# Fitting a minibinder to a phospholipid transport protein

How does a small protein cover a surface that mixes oily side chains with charged ones? Burying hydrocarbon is generally favorable, but a polar group stripped of water needs a new partner. This site on the phospholipid transport system transporter-binding protein of Gammaproteobacteria poses that problem, with leucines and aromatic rings lying among arginines and acidic residues.

Target sequence: MTPTLTETAPGRFELAGEVTFATVTRLWQRSRSQLARCRGSVTLDLGGIEHADSAAFALLLEWLRLARCRGFELRLIHPPERLRTMARAYDLDVILPFHG

The starting binder has 92 residues and meets the site with two helices and an N-terminal loop.

Starting sequence: HIRVKYIIKFFKDWQKNAEIQLKRLEKGKTDEAIELGEMVAENNKNAAIDLFDTAVKILKKQGTPEKELKNLKKHLDKLLKVIEKVEKELDN

Modelled complex:
């Protein structure tokens, strides 16, 4: 399943599909241009993620770094329970900006 | 509040995956091997450094002993060495 990042409203994005080692490079490359234009506060809805492995966290960390470089706030909402459980297992839930 | 051993576990799991991708590249540069290797080289390297910097800031505020911070750095360096090998293999 090909992952998609879709801007559904200004500064609001939905991430859907499989976010794994096989898929994240192209997703990162496409997302750079979409997110680089953002200002203020950006909300990324993770509720559409169907399957993820640890590559998802590498991607999320890269997006957080992009937000810092561009000066916008990144908010991550609706992380699937499995993703949230993996984040806690690595103590990344303190570092990543999960909001609900 | 974060714990050094769990961040180290993340670096270790990351390193194991990078080693798998390196071995795939060494066996043959299929489209899949190149794509996964580029993910390791481009995405993981910068994210690992940023995670380390962020984690160290939090751990210092928590009063974490210097010995534990050095151990965390050791595992970052191990990961970065594998990523560097992937970068070199992609360039061949």
């Amino acid at each position: 399943m090909t992952p998609t990042l879709t801007e559904t409203a200004p500064g609001r994005f939905e991430l859907a599909g499989e976010v794994t080692f096989a898929t994240v490079t192209r997703l990162w490359q496409r997302s750079r241009s979409q997110l680089a234009r953002c200002r203020g506060s950006v909300t990324l809805d993770l509720g559409g993620i169907e399957h993820a492995d640890s590559a998802a966290f590498a991607l999320l960390l890269e997006w957080l770094r992009l937000a810092r470089c561009r000066g916008f706030e990144l908010r991550l909402i609706h992380p699937p329970e499995r993703l949230r459980t993996m984040a806690r297992a690595y103590d990344l839930d303190v570092i990543l900006p999960f909001h609900g | 509040h974060i714990r050094v051993k769990y961040i180290i576990k993340f670096f270790k799991d990351w390193q194991k995956n990078a080693e798998i991708q390196l071995k795939r590249l060494e066996k043959g540069k299929t489209d899949e091997a190149i794509e996964l290797g580029e993910m390791v080289a481009e995405n993981n390297k910068n994210a690992a450094i940023d995670l380390f910097d962020t984690a160290v800031k939090i751990l210092k505020k928590q009063g974490t002993p210097e010995k534990e911070l050095k151990n965390l750095k050791k595992h970052l360096d191990k990961l970065l060495k594998v990523i560097e090998k992937v970068e070199k293999e992609l360039d061949n």

All structures and outcomes here are computed, and none has been checked by experiment. Each round is built on the best design so far and compared with it.

## Round 1: R3E and F10A

What happens when R3E reverses a charge in the binder's loop and F10A removes a ring from helix 1?

Result: The pair is expected to reduce affinity and is dropped. Binder position 3 keeps its backbone hydrogen bond to target Asp91 but loses the salt bridge. Binder Phe10 lies against target Phe57, Tyr90 and Leu92, whereas alanine reaches only Tyr90. Either loss could be responsible.

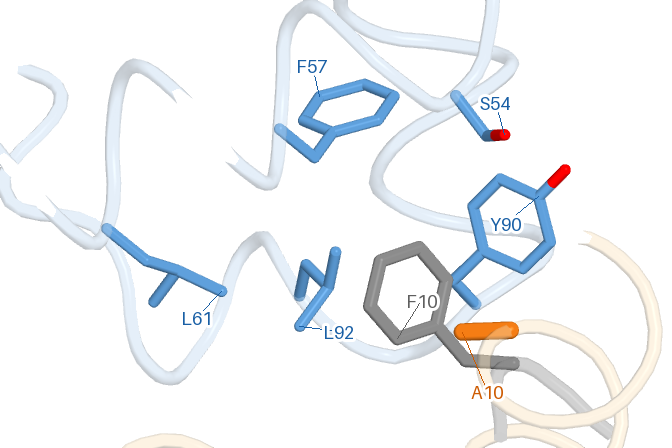
F10A beside target Phe57, Tyr90 and Leu92, with the old side chain gray, the new one orange and target residues blue. Each close-up shows one of several predicted models, with close polar atoms joined by dashes; the text goes by what most predictions agree on, which may be fewer bonds.

## Round 2: Y6N and M39W

How does the binder fare when Y6N takes an aromatic side chain from helix 1 and M39W adds one to helix 2?

Result: This combination is predicted to be advantageous, and both substitutions are kept. Binder Asn6 still touches target Tyr90 and Asp91 and adds a hydrogen bond to Asp91. Binder Trp39 retains target Val24 and Thr25 while exchanging Phe21 and Ala55 for Ala58. An amide suits a carboxylate and a broad indole suits small side chains, so either may contribute.

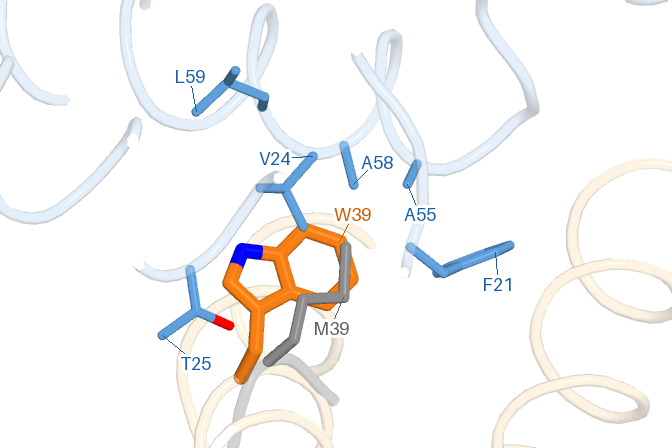
M39W among target Phe21, Val24, Thr25, Ala55 and Ala58.

## Round 3: K57P

What does a proline, introduced by K57P, do in helix 2?

Result: It is predicted to be tolerated, without gain, so lysine stays. Neither residue has a lasting contact with the target, though binder Leu36 loses touch with target Ala22. Proline usually strains a helix, and the contacts do not explain why no cost appears.

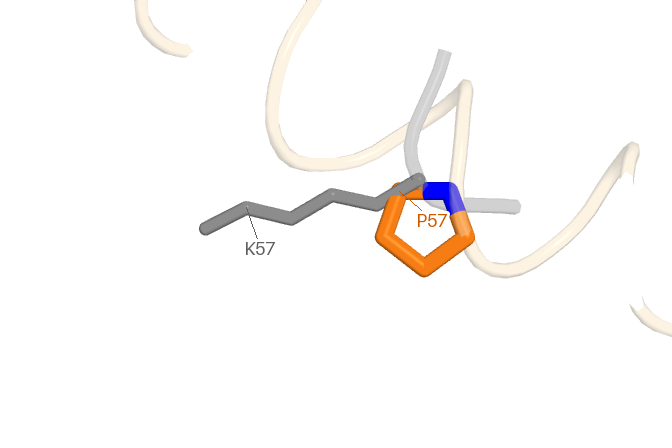
K57P, with no target residue near enough to draw.

## Round 4: R3Q and L51I

What if R3Q removes a loop charge while L51I moves a side-chain branch in helix 2?

Result: Affinity is expected to fall, and neither is kept. Binder Gln3 preserves the backbone hydrogen bond to target Asp91 but cannot form the salt bridge. Binder Ile51 touches target Leu61 as well as Leu92, while binder Trp14 loses its contact with target Phe21 and its bond to the Ser54 backbone. The cost may come from the missing charge or the altered fit.

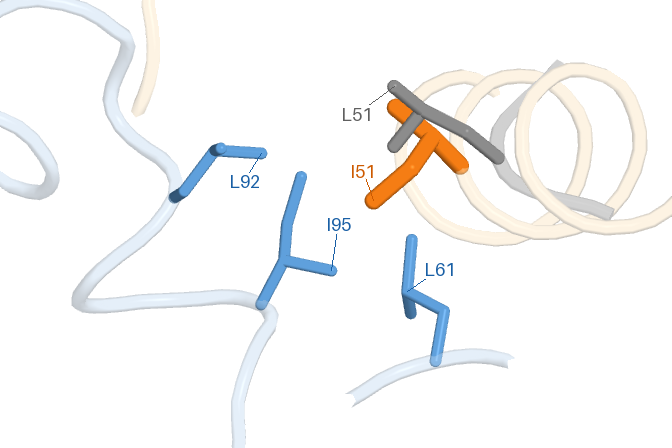
L51I beside target Leu61, Leu92 and Ile95.

## Round 5: I2N

How does the loop respond when I2N replaces hydrocarbon with an amide?

Result: The substitution is predicted to be damaging, so isoleucine remains. Binder Ile2 rests against target Asp91 and Val94, but asparagine only grazes Asp91. Neighboring binder Arg3 also loses its backbone hydrogen bond to that aspartate, suggesting that Ile2's nonpolar contact holds the loop in position.

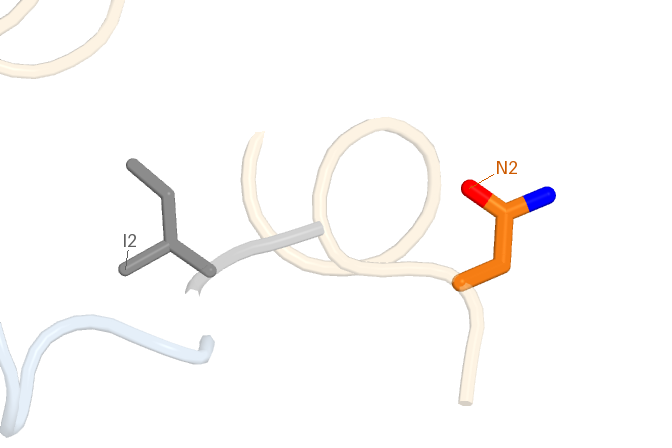
I2N, with the old binder laid onto the new pose and no target residue near enough to draw.

## Round 6: H1V and I58F

What follows from H1V at the binder's tip together with the bulkier I58F in helix 2?

Result: Little change in affinity is expected, and the pair is set aside. Binder position 1 only brushes target Asp91 and Val94 either way. Binder Phe58 makes fuller contact with target Val94 and Ile95 than isoleucine does, but binder Trp14 loses contacts with target Phe21 and Ser54, which may offset this.

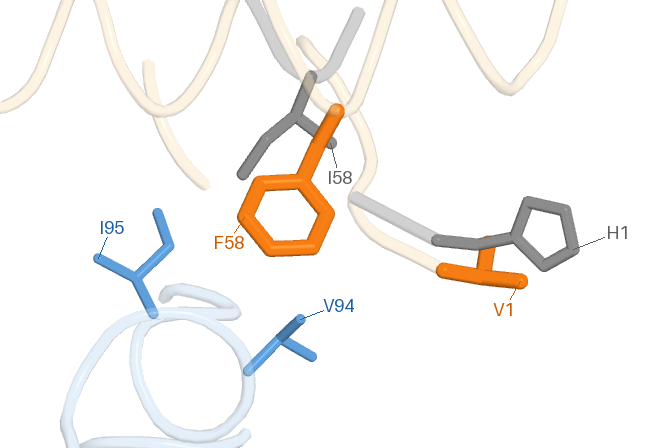
I58F and H1V with target Val94 and Ile95.

## Round 7: D13N

Does neutralizing an acid in helix 1 with D13N make a difference?

Result: The change is predicted to be tolerated and is not adopted. Binder Asn13 hydrogen-bonds to target Ser54 just as aspartate does. A hydroxyl can pair with either group, so the charge seems dispensable.

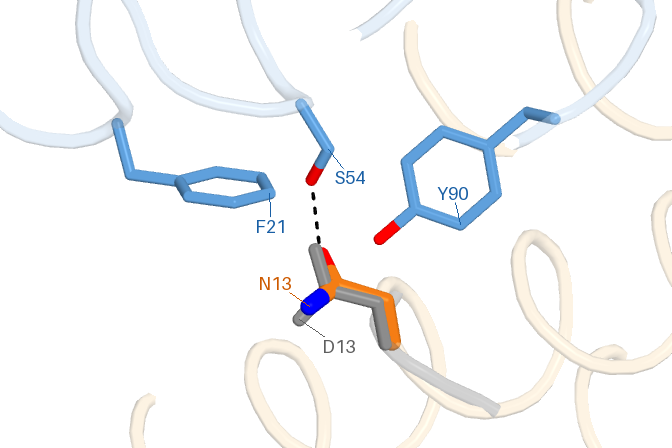
D13N near target Phe21, Ser54 and Tyr90.

## Round 8: N6D

What about the opposite exchange, amide to acid, with N6D?

Result: N6D is expected to reduce affinity, and asparagine stays. Binder Asp6 still touches target Tyr90, but the hydrogen bond to target Asp91 gives way to two negative charges close together. Repulsion and the loss of a donor are the likely causes.

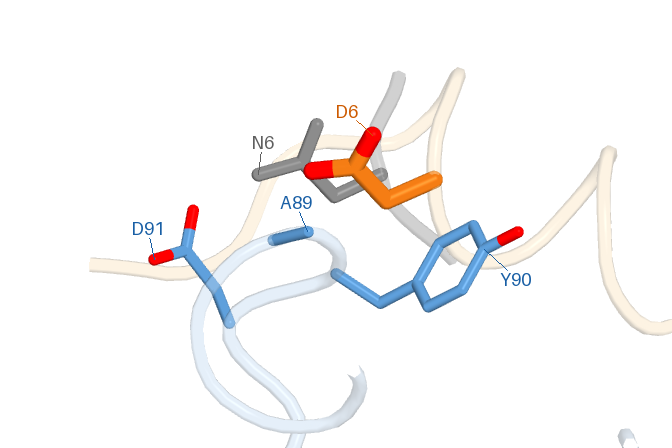
N6D beside target Ala89, Tyr90 and Asp91.

## Round 9: I2A and N46Q

What happens when I2A shortens a loop side chain and N46Q lengthens one in helix 2?

Result: The pair is predicted to be severely damaging and is discarded. Binder Ala2 loses target Val94 and scarcely reaches Asp91, and the backbone bond from binder Arg3 disappears again. Binder Gln46 keeps asparagine's contacts with target Glu62 and Arg65, although binder Asp50 now sits near the like-charged Glu62. The loop is the likelier culprit, given round 5.

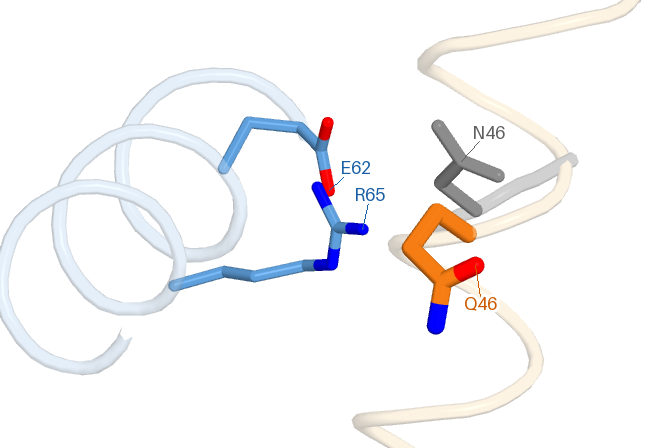
N46Q with target Glu62 and Arg65.

## Round 10: D50E

Does the longer reach of D50E matter in helix 2?

Result: Affinity is expected to stay about the same, so aspartate is retained. Both acids form a salt bridge with target Arg68, whose flexible side chain can probably accommodate either length.

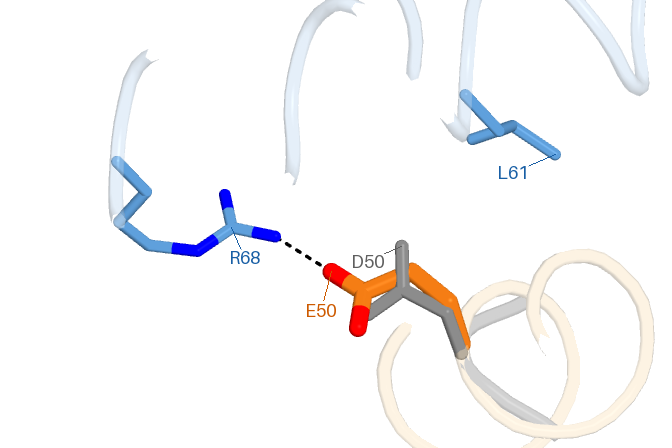
D50E near target Leu61 and Arg68.

## Round 11: D13Q

How does helix 1 take D13Q, which removes a charge and adds length?

Result: Glutamine is predicted to be tolerated but is not carried forward. It trades the hydrogen bond to target Ser54 for contact with Tyr90, and binder Trp14 also loses a bond to that serine. The hydrogen bond from binder position 13 therefore looks optional.

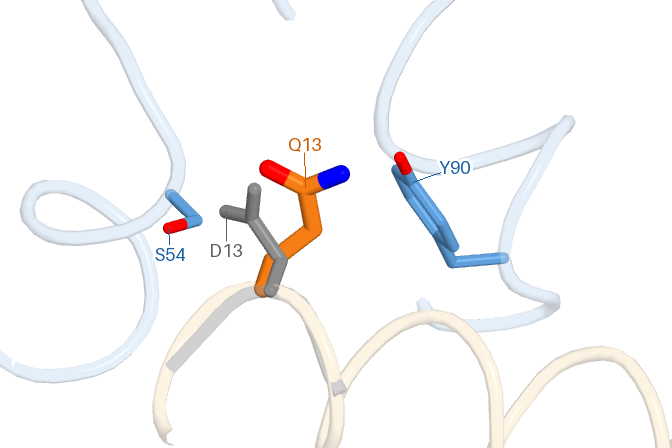
D13Q with target Ser54 and Tyr90.

## Round 12: I2Y and F10R

What if I2Y puts a ring in the loop while F10R replaces one with a charge?

Result: These substitutions are expected to reduce affinity sharply, and both are dropped. Binder Tyr2 finds no stable contact to replace those with target Asp91 and Val94. Binder Arg10 keeps target Tyr90 but loses Ser54, Phe57 and Leu92. A charge probably suits this oily patch poorly, though the two effects cannot be separated.

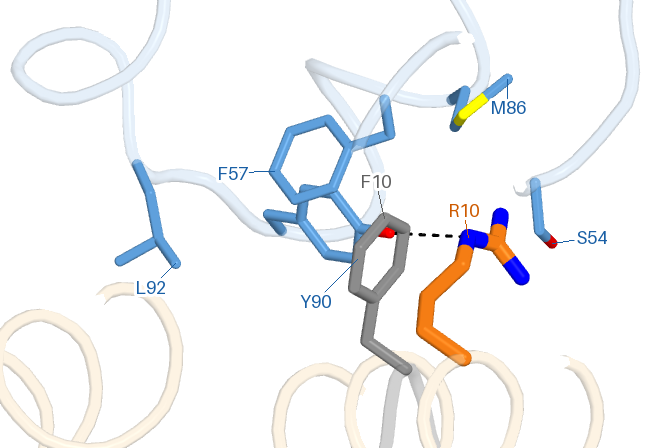
F10R among target Ser54, Phe57, Met86, Tyr90 and Leu92.

## Round 13: N43A

What comes of trimming a helix 2 amide to a methyl group with N43A?

Result: N43A is expected to enhance affinity and joins the best design so far. Binder Ala43 gives up a hydrogen bond to target Glu62 yet still touches Trp28 and Glu62, and binder Phe10 gains contact with target Leu61. Alanine favors helices and is cheaper to bury than an amide, which may outweigh the lost bond.

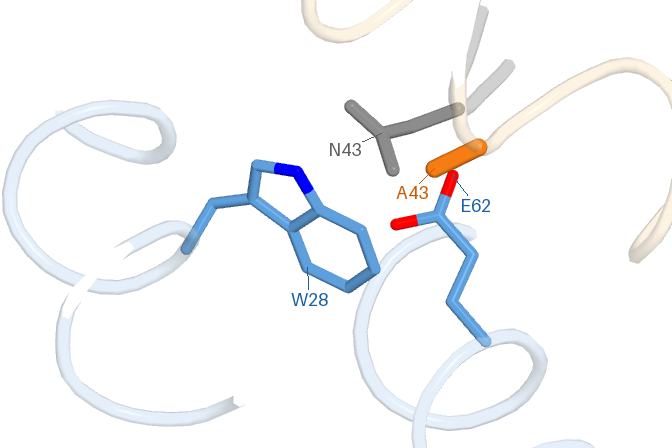
N43A beside target Trp28 and Glu62.

## Round 14: I2N and L51V

How does I2N behave alongside L51V, which shortens a helix 2 side chain?

Result: A large loss of affinity is predicted, so neither is kept. Binder Asn2 again loses target Val94, and the loop's backbone bond to Asp91 goes too. Binder Leu51 spans target Leu61, Leu92 and Ile95, whereas valine reaches only Leu61. The drop exceeds that for I2N alone, hinting that leucine's reach matters, although the parent designs differ.

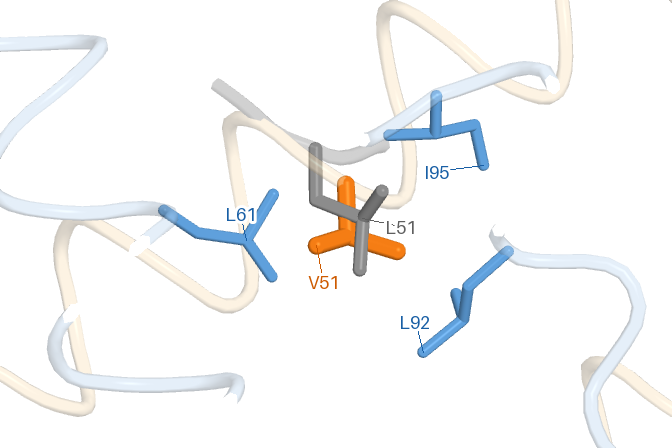
L51V with target Leu61, Leu92 and Ile95.

## Round 15: N46Q

What does N46Q do on its own?

Result: Alone, it is predicted to be tolerated, and asparagine stays. Either amide lies against target Arg65, and binder Asp50 loses its salt bridge to target Arg68 at no evident cost. This supports I2A as the main problem in round 9.

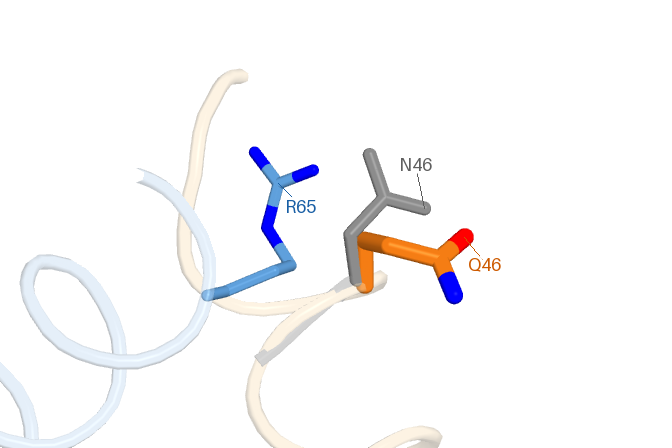
N46Q beside target Arg65.

## Round 16: D50N

What happens when D50N removes a negative charge facing the target's arginines?

Result: No real shift in affinity is expected, and the substitution is left out. Binder Asn50 keeps contact with target Arg65 and replaces the Arg68 salt bridge with a hydrogen bond. Charge pairing here apparently adds little.

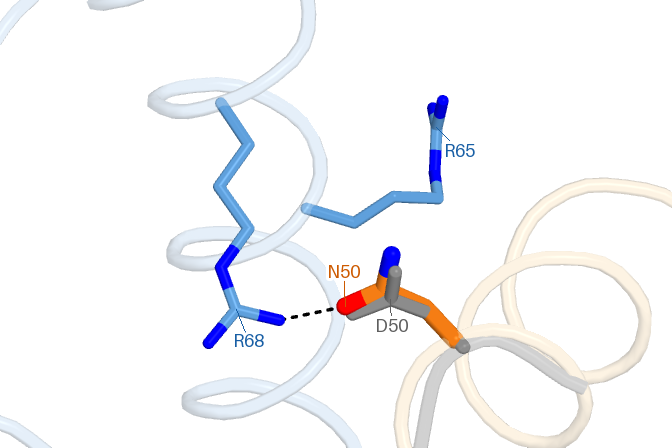
D50N with target Arg65 and Arg68.

## Round 17: Q21V and D50F

What if Q21V and D50F each make a polar position nonpolar?

Result: Together they are predicted to be advantageous, and both are kept. Binder Val21 settles against target Phe21, which glutamine only skims. Binder Phe50 forgoes the salt bridge and lies against target Leu61, Leu64, Arg65 and Arg68, while binder Trp14 gains contacts with target Ser54 and Leu61. A ring can cover both leucines and arginine stems, so added nonpolar burial is a plausible reason, but neither substitution can be credited alone.

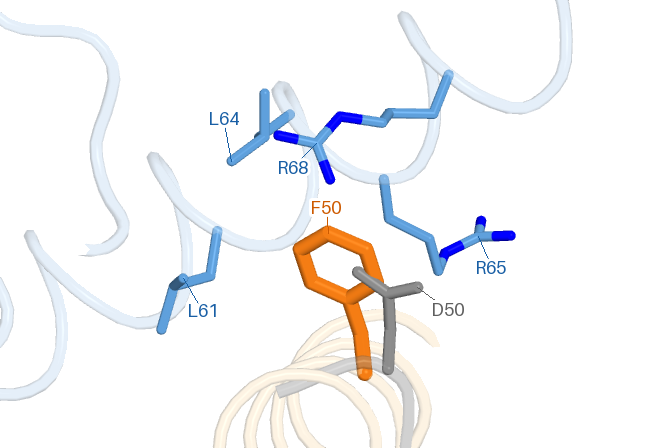
D50F among target Leu61, Leu64, Arg65 and Arg68.

## The design with Y6N, Q21V, M39W, N43A and D50F

The best design overall comes from round 17. Its interface is modelled with confidence, and it is predicted to bind far better than the starting design.

Final sequence: HIRVKNIIKFFKDWQKNAEIVLKRLEKGKTDEAIELGEWVAEANKNAAIFLFDTAVKILKKQGTPEKELKNLKKHLDKLLKVIEKVEKELDN

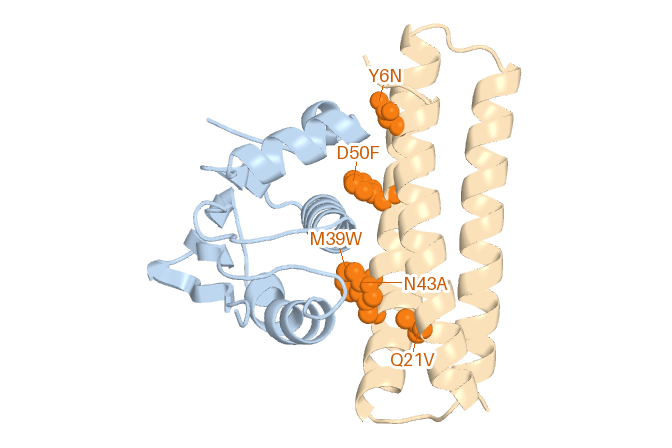
The whole final complex, with the target pale blue, the binder pale orange and side chains that differ from the start as orange spheres.

## What this target wants from a binder

The predictions favor well-fitted nonpolar side chains across the site. Binder Ile2 meets target Val94, binder Phe10 covers target Phe57, Tyr90 and Leu92, and binder Leu51 reaches target Leu61 and Leu92. The favored binder also places Val21 on target Phe21, Trp39 by target Val24 and Ala58, and Phe50 across target Leu61, Leu64 and the nearby arginines. Of these preferences, only Ile2 is supported by a single substitution, and the rest come from pairs.

Near the target's acids, the predictions favor a neutral hydrogen-bond donor at binder position 6, facing Asp91, and a small alanine at position 43, facing Trp28 and Glu62. Binder positions 13 and 46 accept the alternative amides tried, and position 50 needs no charge.

They disfavor an acid at binder position 6 and every replacement tried for Ile2. Variants that replace binder Arg3, shrink or charge Phe10, or put a beta-branched residue at position 51 also fare worse, though always in the company of a second substitution.